# Mutating a minibinder against GrpE

The starting design is a 65-residue minibinder that rests its second and third helices against a largely helical surface of cyanobacterial GrpE, a nucleotide exchange factor.

Target sequence: MWNWLKELFQKPPANDEHKKVLDLEREIQNFRLELTERDQLIDQLKQQLEQQRTSESNNISSAVGNQIEQLLTDTAAPVTQLLTQAHLLEAGKPVQAKDVLLVAKRLIRTLEDNGLTIVSQVGETVSFDSNLHEPLSTSTVITQGTEVVVRFAGISYQGKVIRKAGVEVST

Starting binder sequence: MSERHREALALADKAERSGDPADFQAFRDLAHRILDEDLDDPDGWDAIMARMLERQANLPPGAPQ

A model of the two together, with the target as the first chain:
Amino acid sequence: MWNWLKELFQKPPANDEHKKVLDLEREIQNFRLELTERDQLIDQLKQQLEQQRTSESNNISSAVGNQIEQLLTDTAAPVTQLLTQAHLLEAGKPVQAKDVLLVAKRLIRTLEDNGLTIVSQVGETVSFDSNLHEPLSTSTVITQGTEVVVRFAGISYQGKVIRKAGVEVST
Amino acid sequence: MSERHREALALADKAERSGDPADFQAFRDLAHRILDEDLDDPDGWDAIMARMLERQANLPPGAPQ
């Protein structure tokens, strides 16, 4: 009596369903391992990216410092020479404007050698371009392409305008 | 030091020997021309500037160049 009741309360042969459950559990475990591996790879890549960012930042900071030092080194001599000329002029010594301009032109050349570009020549008549030129009077509106005279040169560095040329309408 | 800078220094030497302001003007004129030639010689420029500054320092106030 007990043995046939045991058979009656047993679920249908679980061979196919039990195998399906075990296969699904194995597949879930494989997905979990794969997700863990991918998470570990993501963490490693994040660490590598942060190390690369830090290294690049340090390299950029050193390069900027070296360029600034080179600029200051190259300009040091003409700057000290201008300071001496200022002292001599204050002492009443014969310092001509051309003598001061020689030293000033050396300084300008040194800046050009370090990447400064002069935009437009003073006294030049040019076609107005609002990217390169600005009116000397704030009340004057100058139409693009109008002929203007350059009163102050502009300055650029690596294609970026640092200071627009100061212009006025040609009459 | 470039040969052009040596030429300018020779004119400065001539001007010092002669005491003639015209000779010193020839030195200045050559120095300005050399600057337009885009020669990168910091030692030559330092020498030229030193000769100019020495002359200015040694002249009395109001003296001709």

Binder residues A31, L35, M49 and M52 gather around target L102, while R28, D38 and D46 form salt bridges with target D99, R109 and R106, respectively. The binder's tail follows the target loop containing K93, P94 and Q96. All structures and binding effects here are computed, and none has been checked by experiment.

Each mutant is built from the baseline, the best design so far, and compared with it. Residues belong to the binder unless marked as the target's.

## Mutant 1

Problem: L53 lies against target Q81, T84 and Q85, A57 meets target L88 and K93, and Q65 hydrogen-bonds to target Q96. What follows from L to K at position 53, A to H at position 57 and Q to N at position 65?

Solution: Binding is predicted to diminish sharply, and no reliable pose emerges. Placing a charge where leucine was packed may be costly, though any of the mutations could contribute.

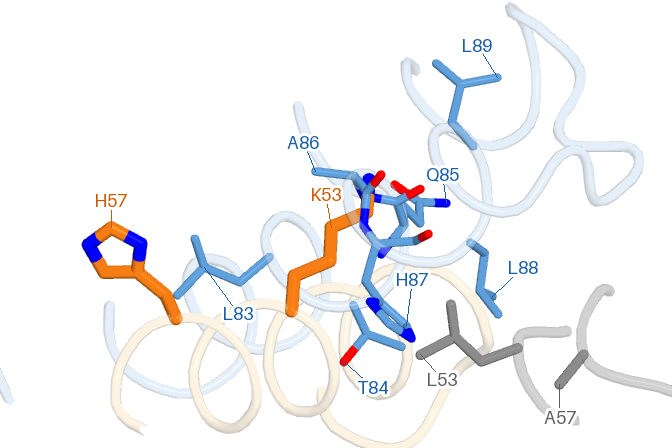
L to K at position 53 and A to H at position 57, overlaid on the baseline pose, with old side chains gray, new ones orange and target residues, including T84, Q85 and L88, blue. Only one of the repeated predictions is pictured each time, with dashes for its possible hydrogen bonds; the description keeps to bonds found in a majority of the models.

## Mutant 2

Problem: M49 nestles among target Q81, L102, V103 and R106, and A57 touches target L88 and K93. How do M to Q at position 49 and A to Y at position 57 fare?

Solution: The pair is predicted to impair binding. Y57 adds contact with target T84, and Q49 hydrogen-bonds to target Q81 and R106 but leaves target L102 and V103. The polar bonds may not repay the lost hydrophobic packing.

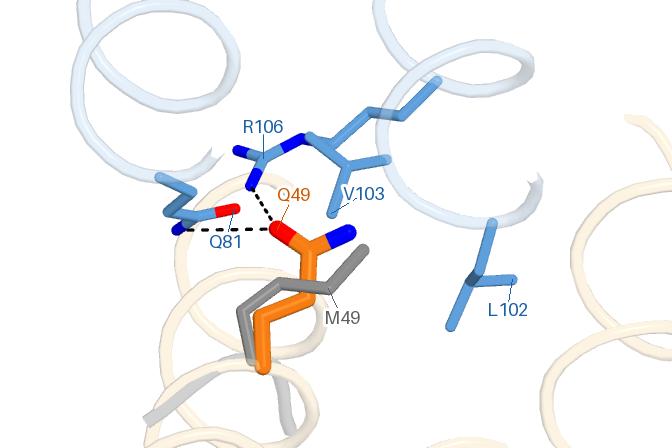
M to Q at position 49, with target Q81, L102, V103 and R106.

## Mutant 3

Problem: R28 pairs with target D99, while L59 touches target P94 and bonds through its backbone to target K93. What happens with R to K at position 28 and L to N at position 59?

Solution: This mutant is expected to be a much weaker binder and cannot be placed with confidence. Lysine keeps the charge, so the loss may lie in arginine's hydrogen-bonding geometry or leucine's nonpolar surface.

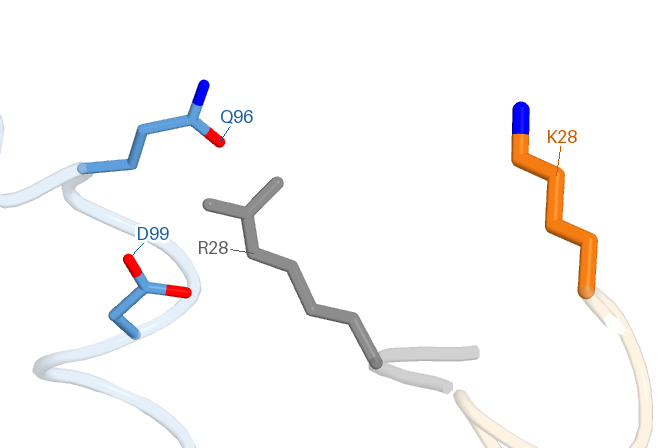
R to K at position 28, overlaid on the baseline pose near target Q96 and D99.

## Mutant 4

Problem: Neither I34 nor G44 makes lasting contact with GrpE. What is the effect of I to V at position 34 and G to A at position 44?

Solution: The mutations are predicted to stabilize the complex, and both enter the baseline. Neither new residue touches the target steadily, though R28 gains a hydrogen bond to the backbone of target P94, and H32 shifts its bond from target K98 to target D99. Alanine favors helices more than glycine does and may steady helix 3, but its effect is not isolated.

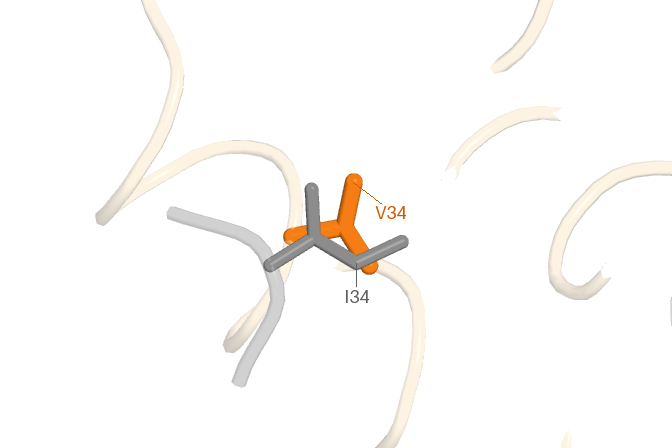
I to V at position 34, with the old binder overlaid on the new pose and no target residue close enough to draw.

## Mutant 5

Problem: L35 now rests on target L102, and L53 on target Q81, T84 and Q85. What comes of L to I at position 35 and L to M at position 53?

Solution: A weaker binder is expected. I35 adds target K105, M53 trades target Q85 for target L88, and L39 loses target R109. Both replacements are hydrophobic, which suggests that shape matters too.

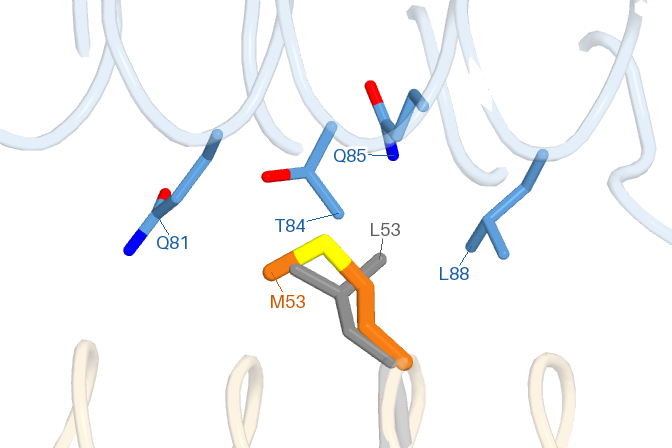
L to M at position 53, with target Q81, T84, Q85 and L88.

## Mutant 6

Problem: L35 contacts target L102, and Q65 lies along target P94 and Q96. How does binding respond to L to V at position 35 and Q to R at position 65?

Solution: These mutations are predicted to diminish binding. V35 reaches target L102 and K105, and R65 adds a backbone hydrogen bond to target Q96, but W45 loses target V103. Valine, branched close to the backbone, may suit this helix less well than leucine.

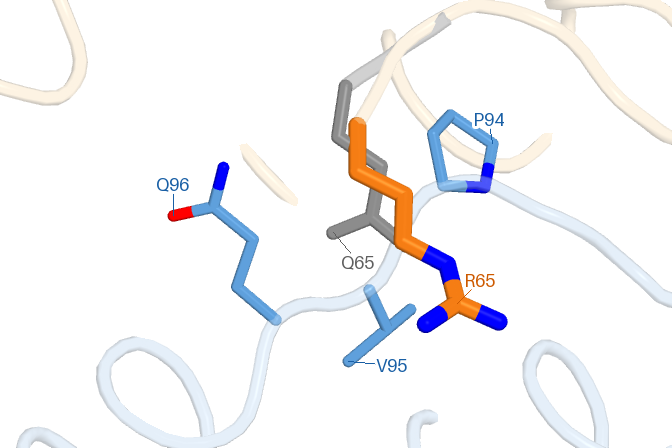
Q to R at position 65, with target P94, V95 and Q96.

## Mutant 7

Problem: L39 leans on target R109, and Q65 on target P94 and Q96. What if L to A at position 39 accompanies Q to R at position 65?

Solution: Predicted binding is essentially unchanged, and the baseline stays. A39 still meets target R109, R65 only grazes the target loop, and D40 loses its salt bridge to target R109. This hints that valine was the larger liability in mutant 6.

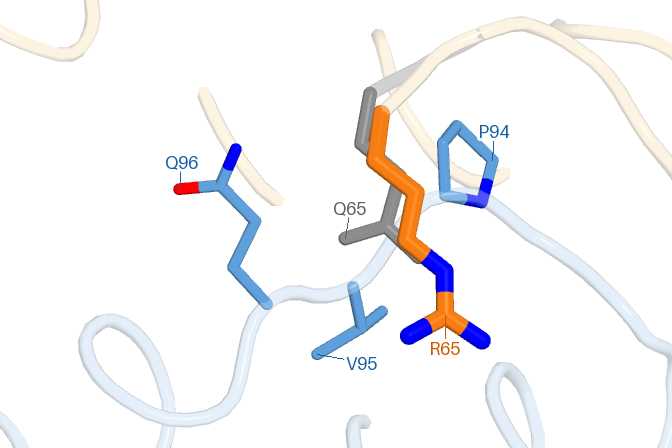
Q to R at position 65, beside target P94, V95 and Q96.

## Mutant 8

Problem: P42 just brushes target R106, while L53 covers target Q81, T84 and Q85. What results from P to V at position 42 and L to R at position 53?

Solution: The pair is predicted to destabilize the complex severely, leaving no dependable pose. As in mutant 1, a positive charge at position 53 is a plausible but unproven cause.

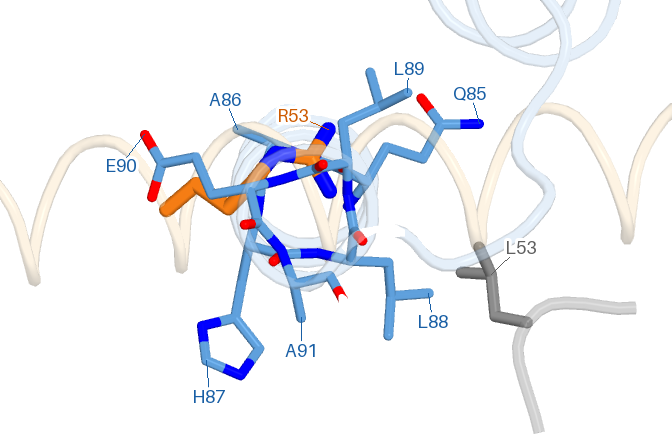
L to R at position 53, overlaid on the baseline pose near target Q85, L88 and L89.

## Mutant 9

Problem: D46 bonds to target Q81 and R106, while P60 and A63 skim target K93 and P94, respectively. What do D to N at position 46, P to F at position 60 and A to L at position 63 do?

Solution: They are predicted to impair binding greatly. N46 keeps the hydrogen bond to target Q81 and touches target A77 but, being neutral, forfeits the salt bridge to target R106. F60 meets target P94, L63 finds no steady partner, and R28 and A57 lose hydrogen bonds to the target loop. Losses at either site could be responsible.

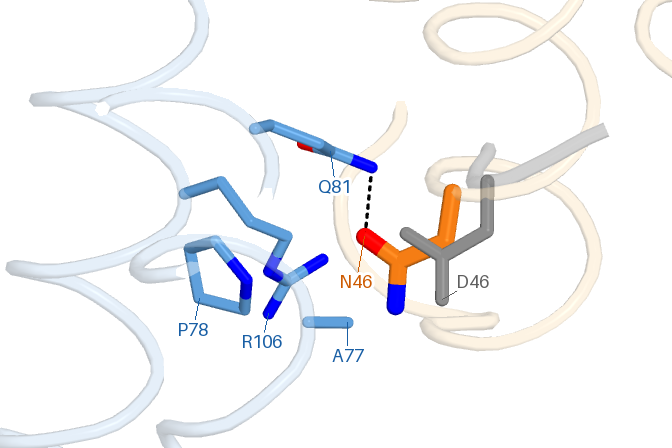
D to N at position 46, with target A77, Q81 and R106.

## Mutant 10

Problem: P42 has only glancing contact with target R106, as does P60 with target K93. How do P to E at position 42 and P to W at position 60 affect the complex?

Solution: The mutant is expected to be a far weaker binder. E42 gains a salt bridge to target R106 but sits near the like charge of target D113. W60 presses on target K93, while R28 and Q56 lose their bonds to the backbone of target P94. Repulsion, a disturbed tail or both may be to blame.

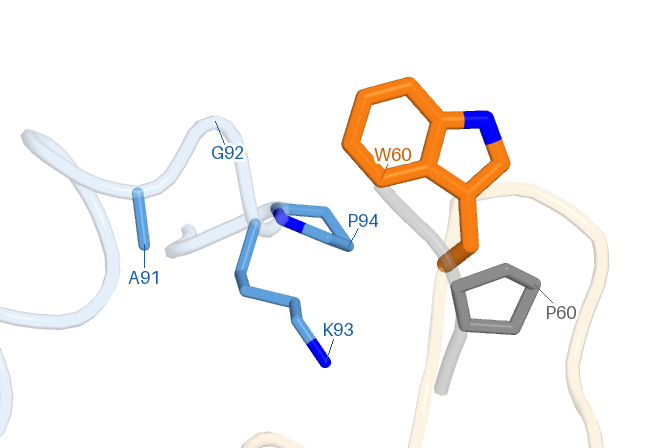
P to W at position 60, with target G92, K93 and P94.

## Mutant 11

Problem: L35 sits on target L102, and D36 forms a salt bridge with target K105. What follows from L to Y at position 35 and D to E at position 36?

Solution: Together they are predicted to destabilize the complex. Y35 contacts target L102 and K105, hydrogen-bonding to the latter's backbone, but E36 loses the salt bridge. L39 and W45 also lose contacts, perhaps because the larger side chains shift the fit.

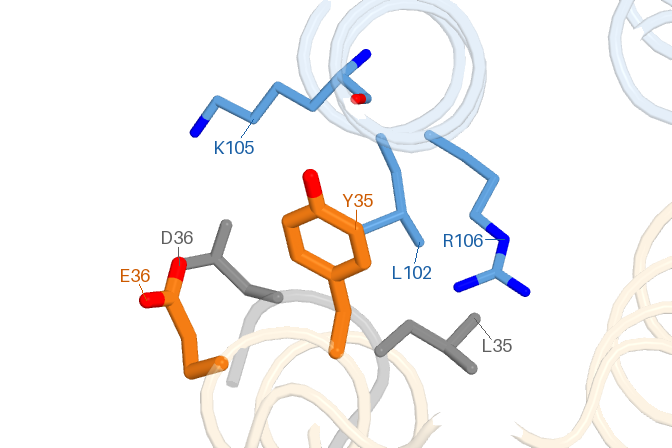
L to Y at position 35 and D to E at position 36, with target L102, K105 and R106.

## Mutant 12

Problem: With L35 against target L102 and Q65 against target P94 and Q96, what is the effect of L to H at position 35 and Q to E at position 65?

Solution: The combination is predicted to diminish binding. H35 touches target L102 and K105, and E65 retains only target P94. As with tyrosine, L39 loses target R109 and W45 loses target V103, suggesting that a ring at position 35 unsettles nearby packing.

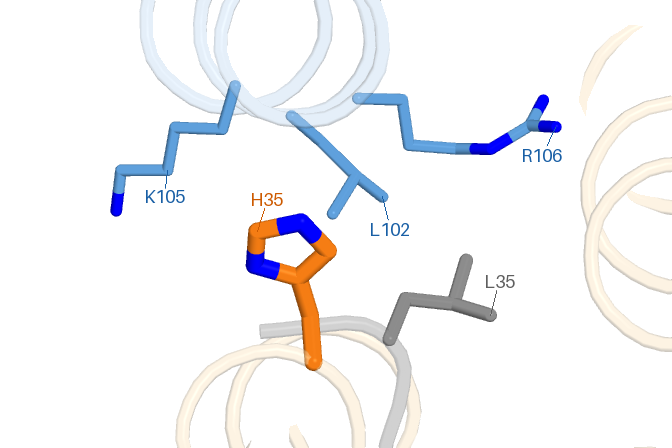
L to H at position 35, with target L102, K105 and R106.

## Mutant 13

Problem: D36 pairs with target K105, L59 holds target K93 and P94, and A63 scarcely reaches target P94. What happens with D to A at position 36, L to F at position 59 and A to K at position 63?

Solution: A much weaker binder is expected, with no trustworthy pose to explain why. Removing an acid and adding a base may be unfavorable against this lysine-rich surface.

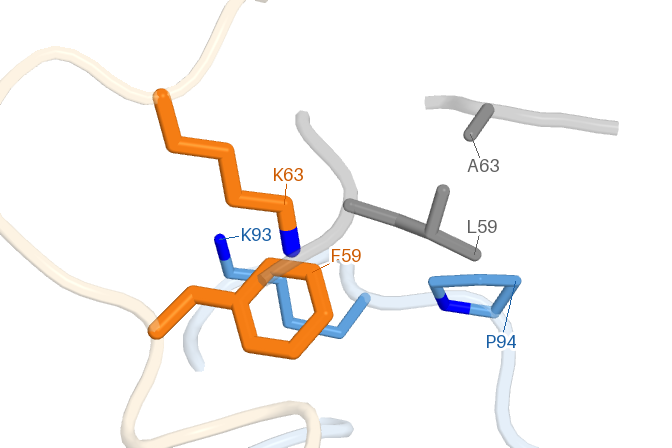
L to F at position 59 and A to K at position 63, overlaid on the baseline pose near target K93 and P94.

## Mutant 14

Problem: P42 grazes target R106, Q56 hydrogen-bonds to target P94 and D99, and P60 grazes target K93. What comes of P to L at position 42, Q to L at position 56 and P to V at position 60?

Solution: The set is predicted to boost binding, and all three mutations join the baseline. L42 lies against target R106 and R109, and L39 gains a backbone bond to target R109. L56 touches target P94 without the former hydrogen bonds, and V60 has no steady contact. Leucine packing along the arginines may outweigh the lost bonds.

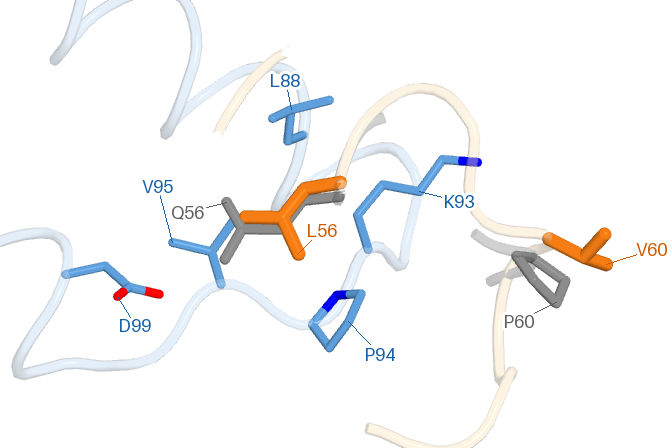
Q to L at position 56 and P to V at position 60, with target K93, P94 and D99.

## Mutant 15

Problem: L56 and L59 both touch target P94, and the backbone of L59 bonds to target K93. How do L to Q at position 56 and L to W at position 59 fare?

Solution: They are predicted to improve binding, giving a new baseline. Q56 recovers its hydrogen bonds to target D99 and the backbone of target P94, and touches target V95. W59 keeps the backbone bond and spreads over target K93 and P94. Restored bonds and broader packing may both help, even as R28 loses its hold on the target loop.

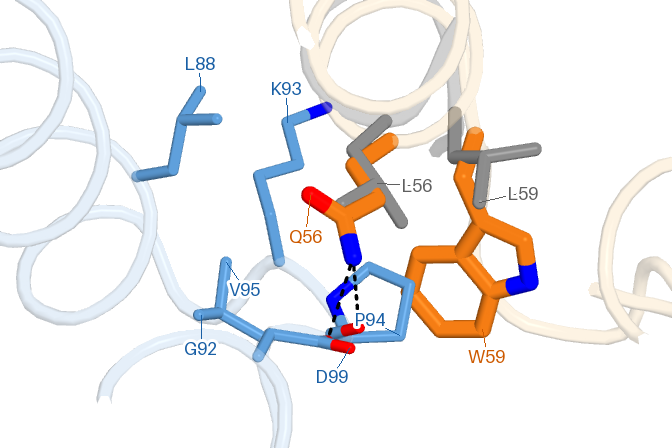
L to Q at position 56 and L to W at position 59, with target K93, P94, V95 and D99.

## Mutant 16

Problem: L35 contacts target L102, L39 meets target K105 and R109, and L53 meets target Q81 and T84. What results from L to N at position 35, L to V at position 39 and L to K at position 53?

Solution: The mutations are predicted to destabilize the complex greatly and are not kept. The binder adopts a different pose, with N35 at target L5, F9 and R38, V39 at target W2 and K6, and K53 without a steady partner. Losing hydrophobic anchors probably undermines the original fit.

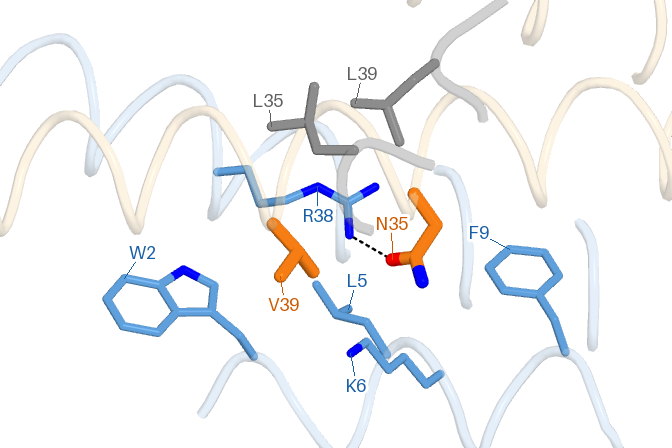
L to V at position 39 and L to N at position 35, with the old binder overlaid on the new pose near target W2, L5, K6, F9 and R38.

## What GrpE wants from a binder

Mutant 15 is the best design overall and is expected to be a far stronger binder than the start. Its new residues are V34, L42, A44, W59 and V60.

Final binder sequence: MSERHREALALADKAERSGDPADFQAFRDLAHRVLDEDLDDLDAWDAIMARMLERQANWVPGAPQ

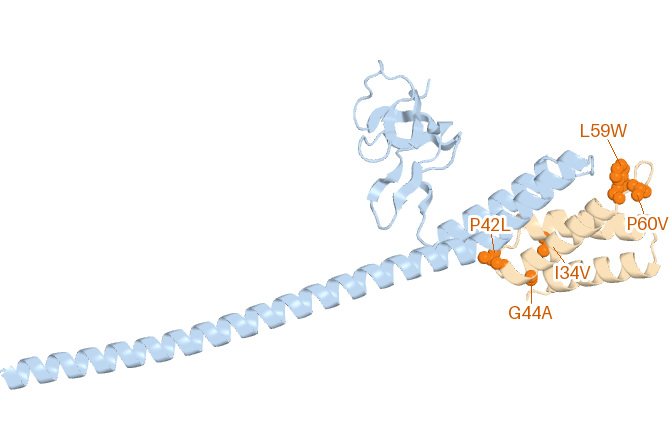
The final complex, with the target pale blue, the binder pale orange and side chains that differ from the start as orange spheres.

The predictions favor a hydrophobic center, with L35, W45 and M49 covering target L102 and V103, and L53 on target Q81 and T84. Beside it, L39 and L42 lie along the target's basic side chains, while D36 and D46 supply negative charges for target K105 and R106. Near the target loop, the favored combination is a hydrogen-bonding glutamine at position 56 and a broad tryptophan at position 59. V34 and A44 appear to help indirectly as a pair.

Because mutations always come in groups, cautions about single positions remain inferences. The predictions disfavor designs that replace L35, put a positive charge at position 53, make position 49 polar, give up the salt bridges of D36 or D46, or place a large aromatic side chain at position 60.